Substitutions in an antibody Fv modelled against a Parabacteroides goldsteinii DUF2442 domain-containing protein

The starting design was an antibody Fv whose heavy chain (HC) and light chain (LC) sat across strands and loops of the target, a DUF2442 domain-containing protein. All structures and outcomes here were computed, and none was confirmed by experiment.

Target: MILLVTSAEYLGKYSLLCTFNNGEKRKVDLTPLLEYPAYKELADEKEFIRYGVDGTVFWANGADIAPEYLLEHGVEC

Starting design: VH: QVQLQQSGPGLVKPSQTLSLTCTVAGGSISEDGYGWSWIRQPAGKGLEWIGRIYDDGYTSYNPSLKSRVTISVDTSKNQFSLRLSSVTAEDTAVYYCARSPRRYSPKARGFYVWGKGTTVTVSS VL: AIRMTQSPSSLSASVGDRVTITCQASQDVVDFLNWYQQKPGKAPKLLIYVADELQTGVPSRFSGSGFGTDFTFTISSLQPEDIATYYCQQGRQRPLTFGQGTKLEIK

Computed backbone of the complex, before any changes:
């Protein structure tokens, strides 16, 4: 089964509550990614909240993130 | 430059399966990241998204139709298809195929390429 | 599913008028909001994406604005060829949903 994100809720402080197609949920702090060039524009919280879900989390500036990253680096909840 | 050519019957009897096909011209259905959608519109009414299939076979369906809908791709014919089972008069509508926005694309685009539509009537 | 509500359902205006249509989402869609024009017997045509970006080839008299749940579509100077039904659509999450439409007529 290809891992997919089915929903994502913003919890503030650059954290998302992600639900996956395997039934798992994870609370993911994305702050560590904001240092990287692809994500640094998202350090502006106005840009961070401009996200949607279409198989994974994507942002208006074209950034996205692998579902595997979100599952691996998130905490179970 | 991509165009969508629709085909399929316009009259279907109740309880049968509606089957429509959309052929991609001027591009490849296998192009990475694009999705292929079906959208319908009852006469004089609004638009309802039916579902989408991506080039990798991942499908997503409107929950209102989920148990009755199958969308599939035939890459050898550069086509994607809709099957809607157990139809009733409520399924009478114009059916459109459309290219969905490229997944992971900048500035998430809307449906910018549409087929011309197929009028489907469900009648005894 | 996110419900999209347009206002008004229909309107009449004269050539040269400024026309405004609104769209309200039942949940936050940030700016993932698109606008379409549909003429009778034709497929919808994308005019505006991500709330305020014009699709290639769309005349500059069309514009959009908004963020979150409240969005506005504007025709700055109505032309005869703008007779159509206009739809908003959210692209933030599935199922993708459309507004009920606004029918625009020329007086």
């Amino acid at each position: 089964m290809i891992l997919l994100v089915t929903s994502a809720e913003y919890l503030g402080k650059y954290s998302l509550l992600c639900t996956f197609n395997n039934g798992e949920k994870r609370k993911v702090d994305l702050t560590p990614l904001l240092e990287y060039p692809a994500y640094k524009e998202l350090a502006d919280e106005k840009e961070f909240i401009r996200y949607g879900v279409d198989g994974t989390v994507f942002w208006a500036n074209g950034a996205d993130i692998a579902p595997e990253y979100l599952l691996e680096h998130g905490v179970e909840c | 430059q991509v165009q969508l050519q629709q085909s399929g019957p316009g009259l279907v009897k109740p309880s049968q399966t509606l089957s429509l096909t959309c052929t991609v011209a001027g591009g490849s259905i296998s192009e990475d990241g694009y999705g292929w959608s079906w959208i319908r519109q009852p006469a004089g009414k609004g638009l309802e998204w039916i579902g989408r299939i991506y080039d990798d076979g991942y499908t997503s369906y409107n929950p209102s139709l989920k148990s009755r809908v199958t969308i599939s791709v035939d890459t050898s014919k550069n086509q994607f298809s809709l099957r809607l089972s157990s139809v009733t008069a409520e399924d009478t509508a114009v059916y459109y195929c459309a290219r969905s926005p490229r997944r992971y694309s900048p500035k998430a685009r809307g449906f910018y390429v549409w087929g011309k539509g197929t009028t489907v009537t469900v009648s005894s | 599913a996110i419900r999209m509500t347009q206002s008004p359902s229909s309107l009449s205006a004269s050539v040269g008028d400024r026309v405004t249509i609104t769209c309200q989402a039942s949940q936050d869609v940030v700016d993932f909001l698109n606008w379409y024009q549909q003429k009778p017997g034709k497929a919808p045509k994308l005019l505006i994406y991500v709330a305020d970006e014009l699709q290639t080839g769309v005349p500059s008299r069309f514009s959009g604005s908004g963020f979150g749940t409240d969005f506005t579509f504007t025709i700055s100077s109505l032309q005869p060829e703008d007779i159509a039904t206009y739809y908003c659509q959210q692209g933030r999450q599935r199922p993708l949903t459309f507004g009920q439409g606004t029918k625009l007529e020329i007086k």

Numbering is sequential along each chain. LC Phe32 lay against target Arg50, Tyr51, Gly52, Phe58 and Ala60, while LC Arg92 hydrogen-bonded to the backbone of target Tyr51 and Val53. Salt bridges joined LC Asp31 to target Arg50, and HC Arg52 and LC Arg94 to target Asp54. CDR-H3 reached target Ala60, Gly62 and Asp64. Each round was compared with the baseline, the best design up to that point.

1. HC A108G removed a CDR-H3 methyl group that had no steady target contact. Predicted affinity was essentially unchanged. Glycine made no lasting contact either, and the baseline stayed.

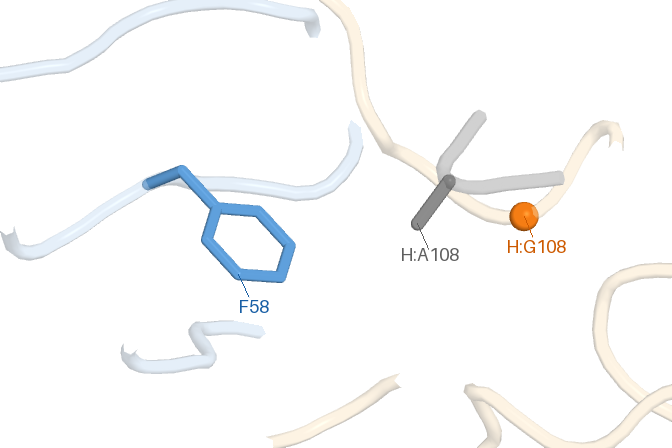
HC A108G near target Phe58, with the old side chain gray, the new one orange and target residues blue. Each close-up shows one of several predicted models, with close polar atoms joined by dashes; some don't hold up in repeat predictions, and the text doesn't count them.

2. HC Y104L and LC R92L replaced the tyrosine against target Asp64 and the arginine along target Tyr51 and Val53. The pair ranked far worse, with no reliable binding pose. Leucine offers neither an aromatic face nor a polar tip, and either loss could have mattered.

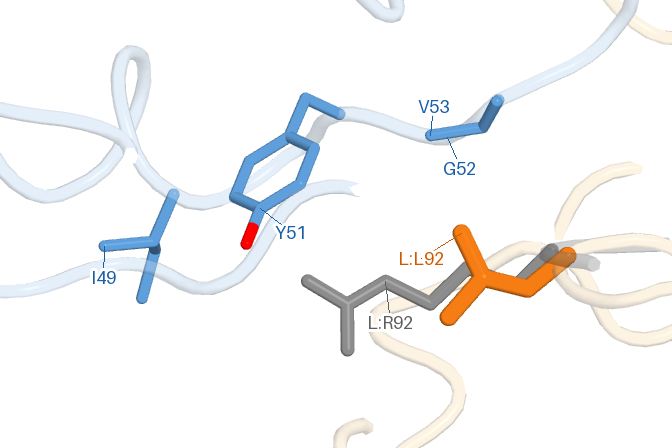
LC R92L, superposed on the earlier pose, with target Ile49, Tyr51, Gly52 and Val53.

3. HC K107G and LC L96W changed a lysine whose backbone bonded to target Ala60 and a CDR-L3 leucine without steady contact. They were predicted to boost binding greatly and became the baseline. LC Trp96 reached target Asp54, HC Gly107 grazed target Phe58, and HC Pro106 settled against both. HC Tyr104 shifted from target Asp64 to Gly62, and LC Val30 eased off target Arg50. The larger ring may have filled a gap while glycine let CDR-H3 adjust, but their contributions were not separated.

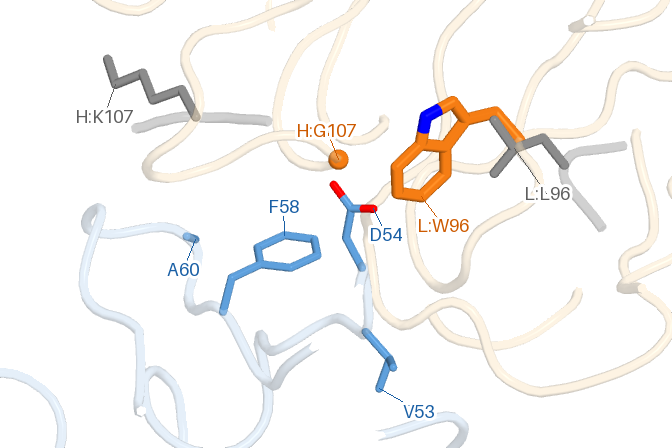
LC L96W and HC K107G with target Val53, Asp54, Phe58 and Ala60.

4. HC S105R replaced a serine hydrogen-bonded to the backbone of target Trp59 and Ala60. Predicted affinity rose, and the substitution was carried forward. Yet the arginine found no steady partner, HC Tyr104 left target Gly62, and HC Pro106 left target Asp54 and Phe58. The contacts did not explain the gain.

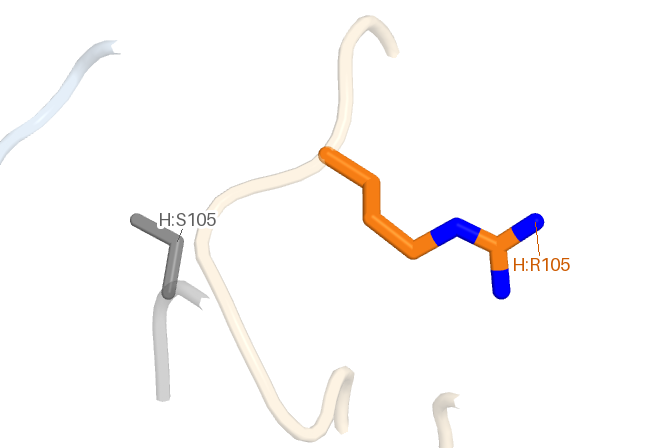
HC S105R, with the earlier binder superposed on the new pose and no target residue close enough to draw.

5. HC Y58I and LC F32N exchanged a tyrosine brushing target Leu4 and the phenylalanine spanning target Arg50 to Gly52, Phe58 and Ala60. This variant ranked worse. Neither replacement held a contact, although HC Arg103, LC Arg92 and LC Gln93 gained target Phe58, Ile49 and Ser7, respectively. Losing the broad phenylalanine surface was the likelier cause.

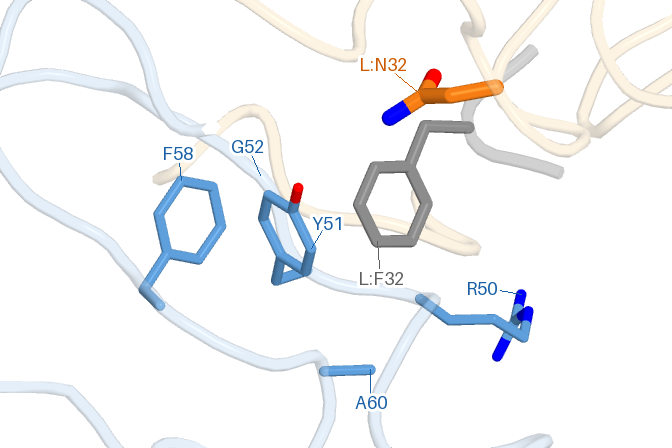
LC F32N with target Arg50, Tyr51, Gly52, Phe58 and Ala60.

6. HC Y104F was combined with LC V30I/Q93R/R94Q. The tyrosine now rested on target Phe58, the valine and glutamine made glancing contacts, and the arginine bound target Asp54 and the Val53 backbone. Predicted affinity fell sharply, leaving the pose uncertain. Removing the charge opposite target Asp54 was a plausible contributor.

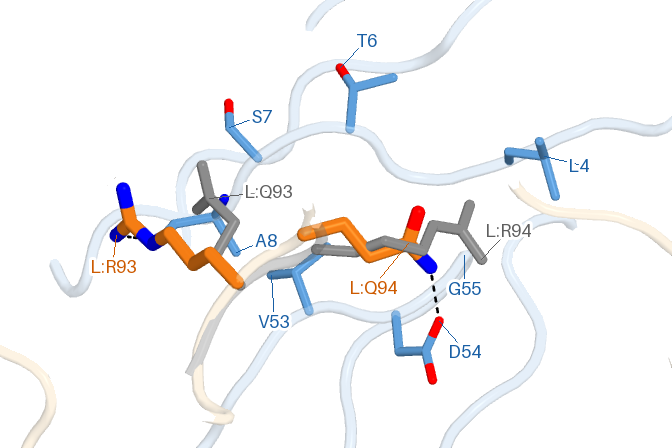
LC Q93R/R94Q with target residues including Ser7, Val53 and Asp54.

7. HC D32S removed a CDR-H1 charge with no steady target contact. It was expected to hurt binding. Serine also made none, and HC Arg103 gained contact with target Phe58, which left the decline unexplained.

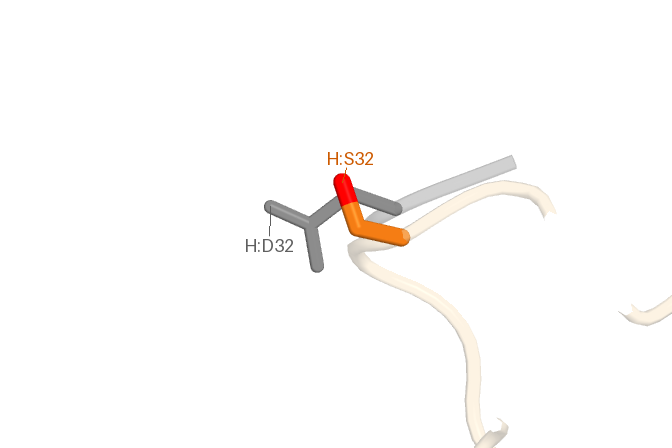
HC D32S, with no target residue within drawing range.

8. LC D31N/Q93M altered the aspartate paired with target Arg50 and the glutamine skimming target Thr6, Ser7 and Val53. The variant ranked much worse and could not be placed with confidence. Asparagine keeps aspartate's shape without its charge, suggesting that the salt bridge mattered, though methionine may have contributed.

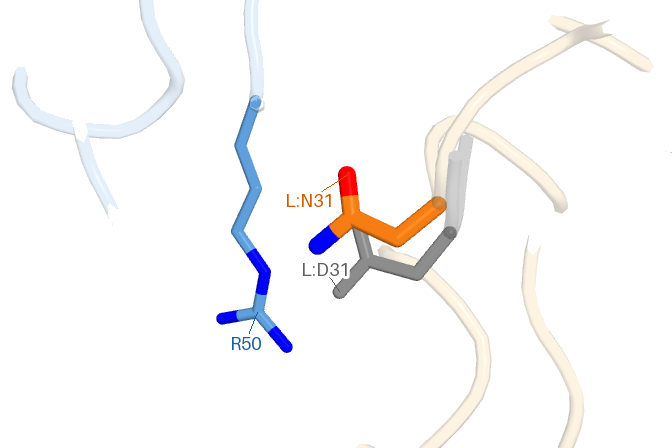
LC D31N with target Arg50.

9. HC Y104V and LC D31E/R92S/R94Q changed the residues facing target Phe58, Arg50, Tyr51 and Asp54, respectively. A large drop in predicted affinity followed, and no dependable pose emerged. Glutamate preserved the negative charge, but losing both CDR-L3 arginines prevented a fair test of it.

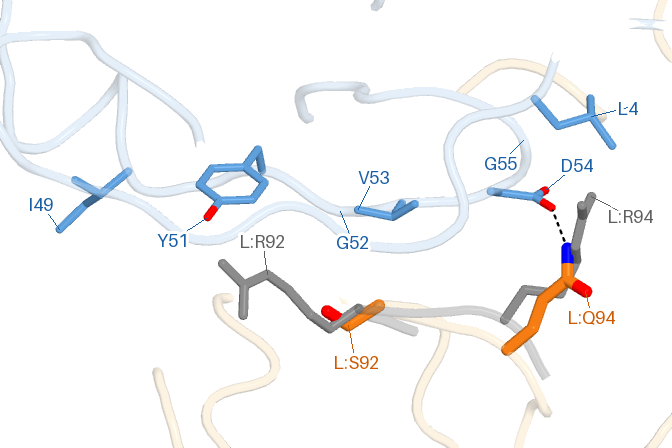
LC R92S/R94Q with target residues including Tyr51, Val53 and Asp54.

10. HC Y104N and LC D31T/F32L/R92N replaced the tyrosine on target Phe58 and the LC cluster around target Arg50 and Tyr51. They were predicted to diminish binding severely. The pose was unresolved, perhaps because aromatic surface and charge pairing were removed together.

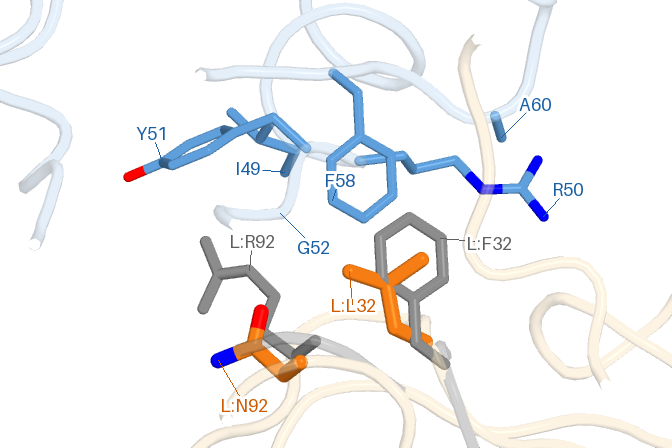
LC F32L/R92N with target residues including Arg50, Tyr51 and Phe58.

11. HC Y34L replaced a CDR-H1 ring that had no lasting target contact. Predicted affinity fell. Leucine likewise stayed clear of the target, so any effect was presumably indirect, possibly through support of neighbouring loops.

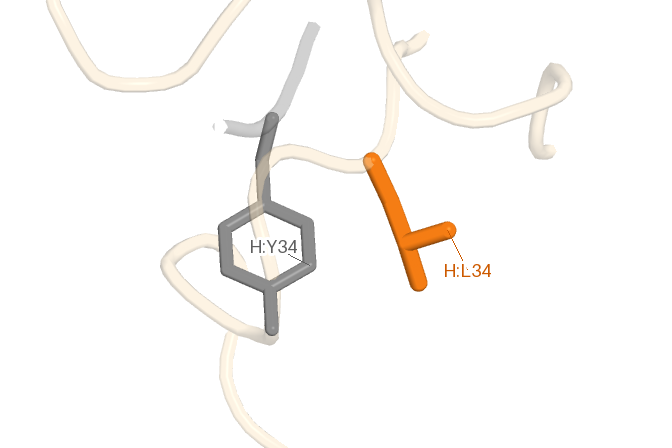
HC Y34L, with no target residue near enough to show.

12. HC R52Q accompanied LC F32L/G91A/Q93N. The arginine had paired with target Asp54, the phenylalanine had covered the patch around target Gly52, and the glycine and glutamine had touched the target only lightly. The combination ranked far worse, without a credible pose. A lost salt bridge, a smaller hydrophobic face or crowding near target Phe58 could each have contributed.

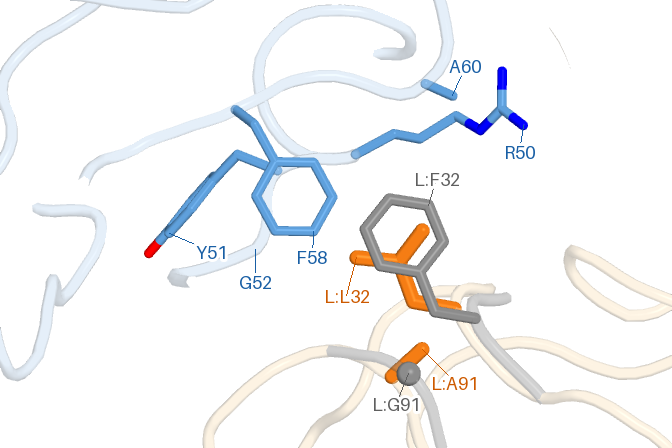
LC F32L/G91A with target Arg50, Tyr51, Gly52, Phe58 and Ala60.

13. HC R52T/R103L and LC R92Q/W96F changed the arginine and tryptophan at target Asp54, an arginine grazing target Gly62 and Asp64, and the arginine along target Tyr51. They were expected to hurt binding greatly. No pose was secure; stripping positive charge from beside the target's aspartates was one possible reason.

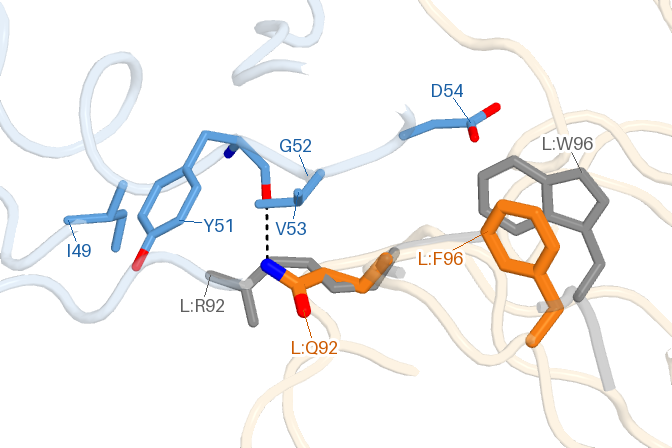
LC R92Q/W96F with target Ile49 and Tyr51 through Asp54.

14. HC Y58F and LC D31Y removed a hydroxyl from the ring near target Leu4 and replaced the partner of target Arg50. Predicted affinity dropped steeply, and placement became unreliable. Exchanging a small acid for a bulky neutral ring seemed the more disruptive change.

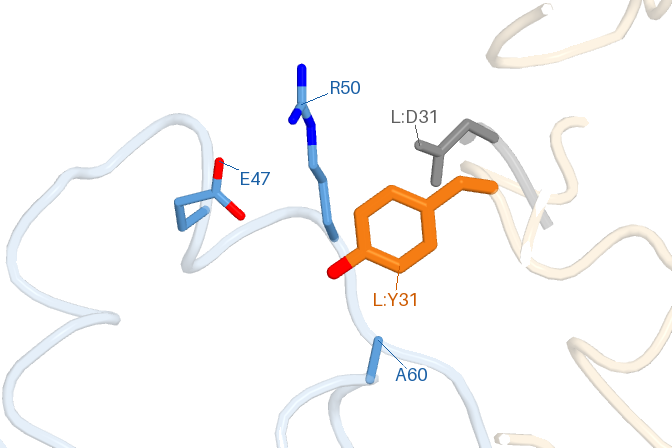
LC D31Y with target Glu47, Arg50 and Ala60.

15. LC E53N neutralized a CDR-L2 residue without steady target contact. It ranked about level with the baseline and was not kept. Asparagine also remained outside the interface, where this charge apparently mattered little.

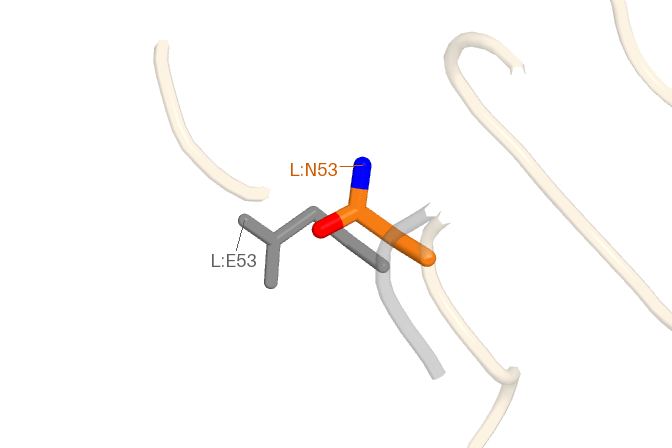
LC E53N, with no target residue close enough to appear.

16. LC D31H changed only the aspartate bridging to target Arg50. It was predicted to diminish binding greatly, and no trustworthy pose remained. Histidine is larger and cannot ordinarily supply a negative charge. This isolated the position's importance and fitted the earlier asparagine, threonine and tyrosine variants, while the glutamate variant left open whether charge alone sufficed.

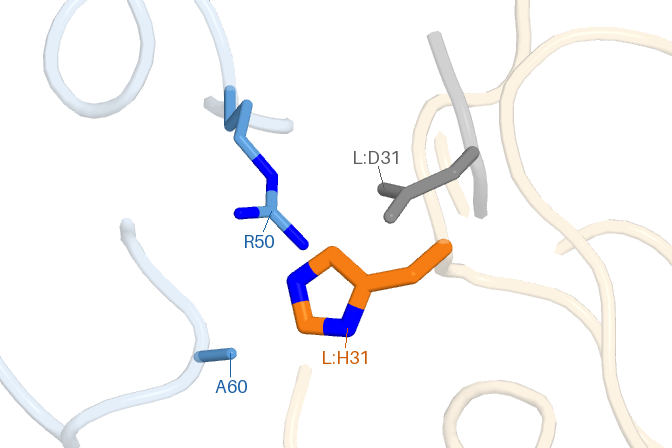
LC D31H with target Arg50 and Ala60.

17. HC Y104K/A108G/G110K and LC Q93V replaced the tyrosine on target Phe58, two CDR-H3 residues without steady contacts, and the glutamine skimming target Thr6, Ser7 and Val53. Predicted affinity rose, making this the baseline. HC Lys104 formed a salt bridge with target Asp64, HC Arg109 formed one with target Asp54, and HC Pro106 met target Asn61. HC Gly108 and LC Val93 made only light contacts, and HC Lys110 no steady one. Better charge pairing probably helped, although no single substitution could be credited.

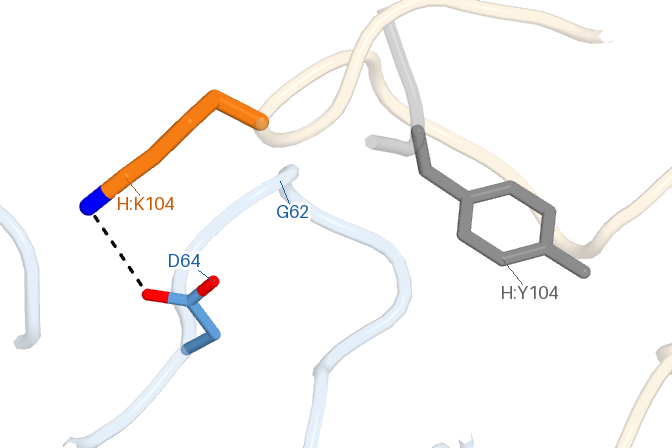
HC Y104K with target Gly62 and Asp64, the earlier binder superposed on the new pose.

18. LC F32L/R92S shortened both side chains that lay against target Tyr51. The variant ranked far worse. LC Leu32 retained only target Phe58, and LC Ser92 only its backbone bond to target Val53. Both had lost target Tyr51, suggesting that the smaller residues could not cover the strand.

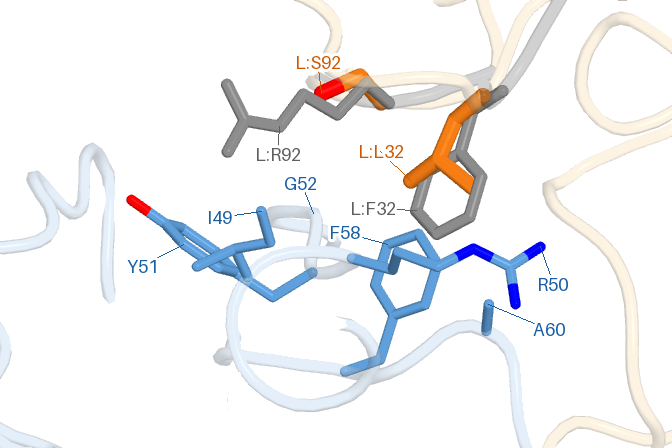
LC F32L/R92S with target Ile49 through Gly52, Phe58 and Ala60.

The best design came from round 17 and carried HC Y104K/S105R/K107G/A108G/G110K and LC Q93V/L96W. It ranked far better than the start, with a confidently predicted interface.

Final design: VH: QVQLQQSGPGLVKPSQTLSLTCTVAGGSISEDGYGWSWIRQPAGKGLEWIGRIYDDGYTSYNPSLKSRVTISVDTSKNQFSLRLSSVTAEDTAVYYCARSPRRKRPGGRKFYVWGKGTTVTVSS VL: AIRMTQSPSSLSASVGDRVTITCQASQDVVDFLNWYQQKPGKAPKLLIYVADELQTGVPSRFSGSGFGTDFTFTISSLQPEDIATYYCQQGRVRPWTFGQGTKLEIK

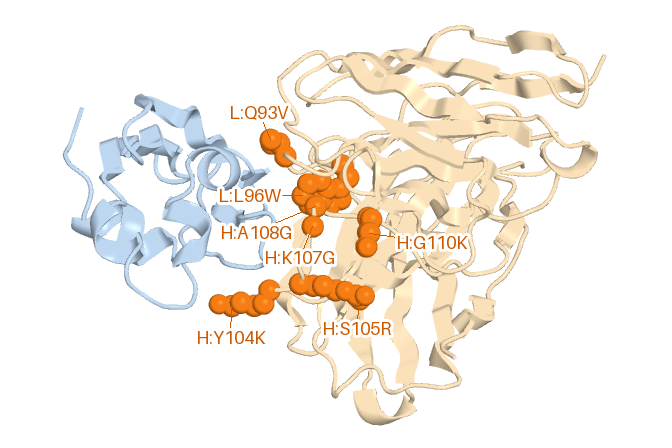
The final complex, with the target pale blue, the binder pale orange and substituted side chains as orange spheres.

The predictions favored matched charges around an aromatic contact. Target Arg50 called for an aspartate at LC position 31, the clearest individual requirement. Target Asp54 was met by HC Arg52, HC Arg109 and LC Arg94, with LC Trp96 alongside, and target Asp64 by HC Lys104. The patch around target Tyr51, Gly52 and Phe58 suited the broad ring of LC Phe32 and the long side chain of LC Arg92, although these were only ever changed along with other residues. LC Phe67 covered target Ile49, and backbone bonds ran from LC Arg92 and Arg94 to target Val53 and from HC Gly107 to target Ala60.

The gains came from remodelling CDR-H3, alone or with CDR-L3, while keeping that core. The predictions argued against neutralizing the salt bridges, shrinking LC Phe32 and Arg92, or assuming that residues without target contacts, such as HC Asp32 and Tyr34, were free to change.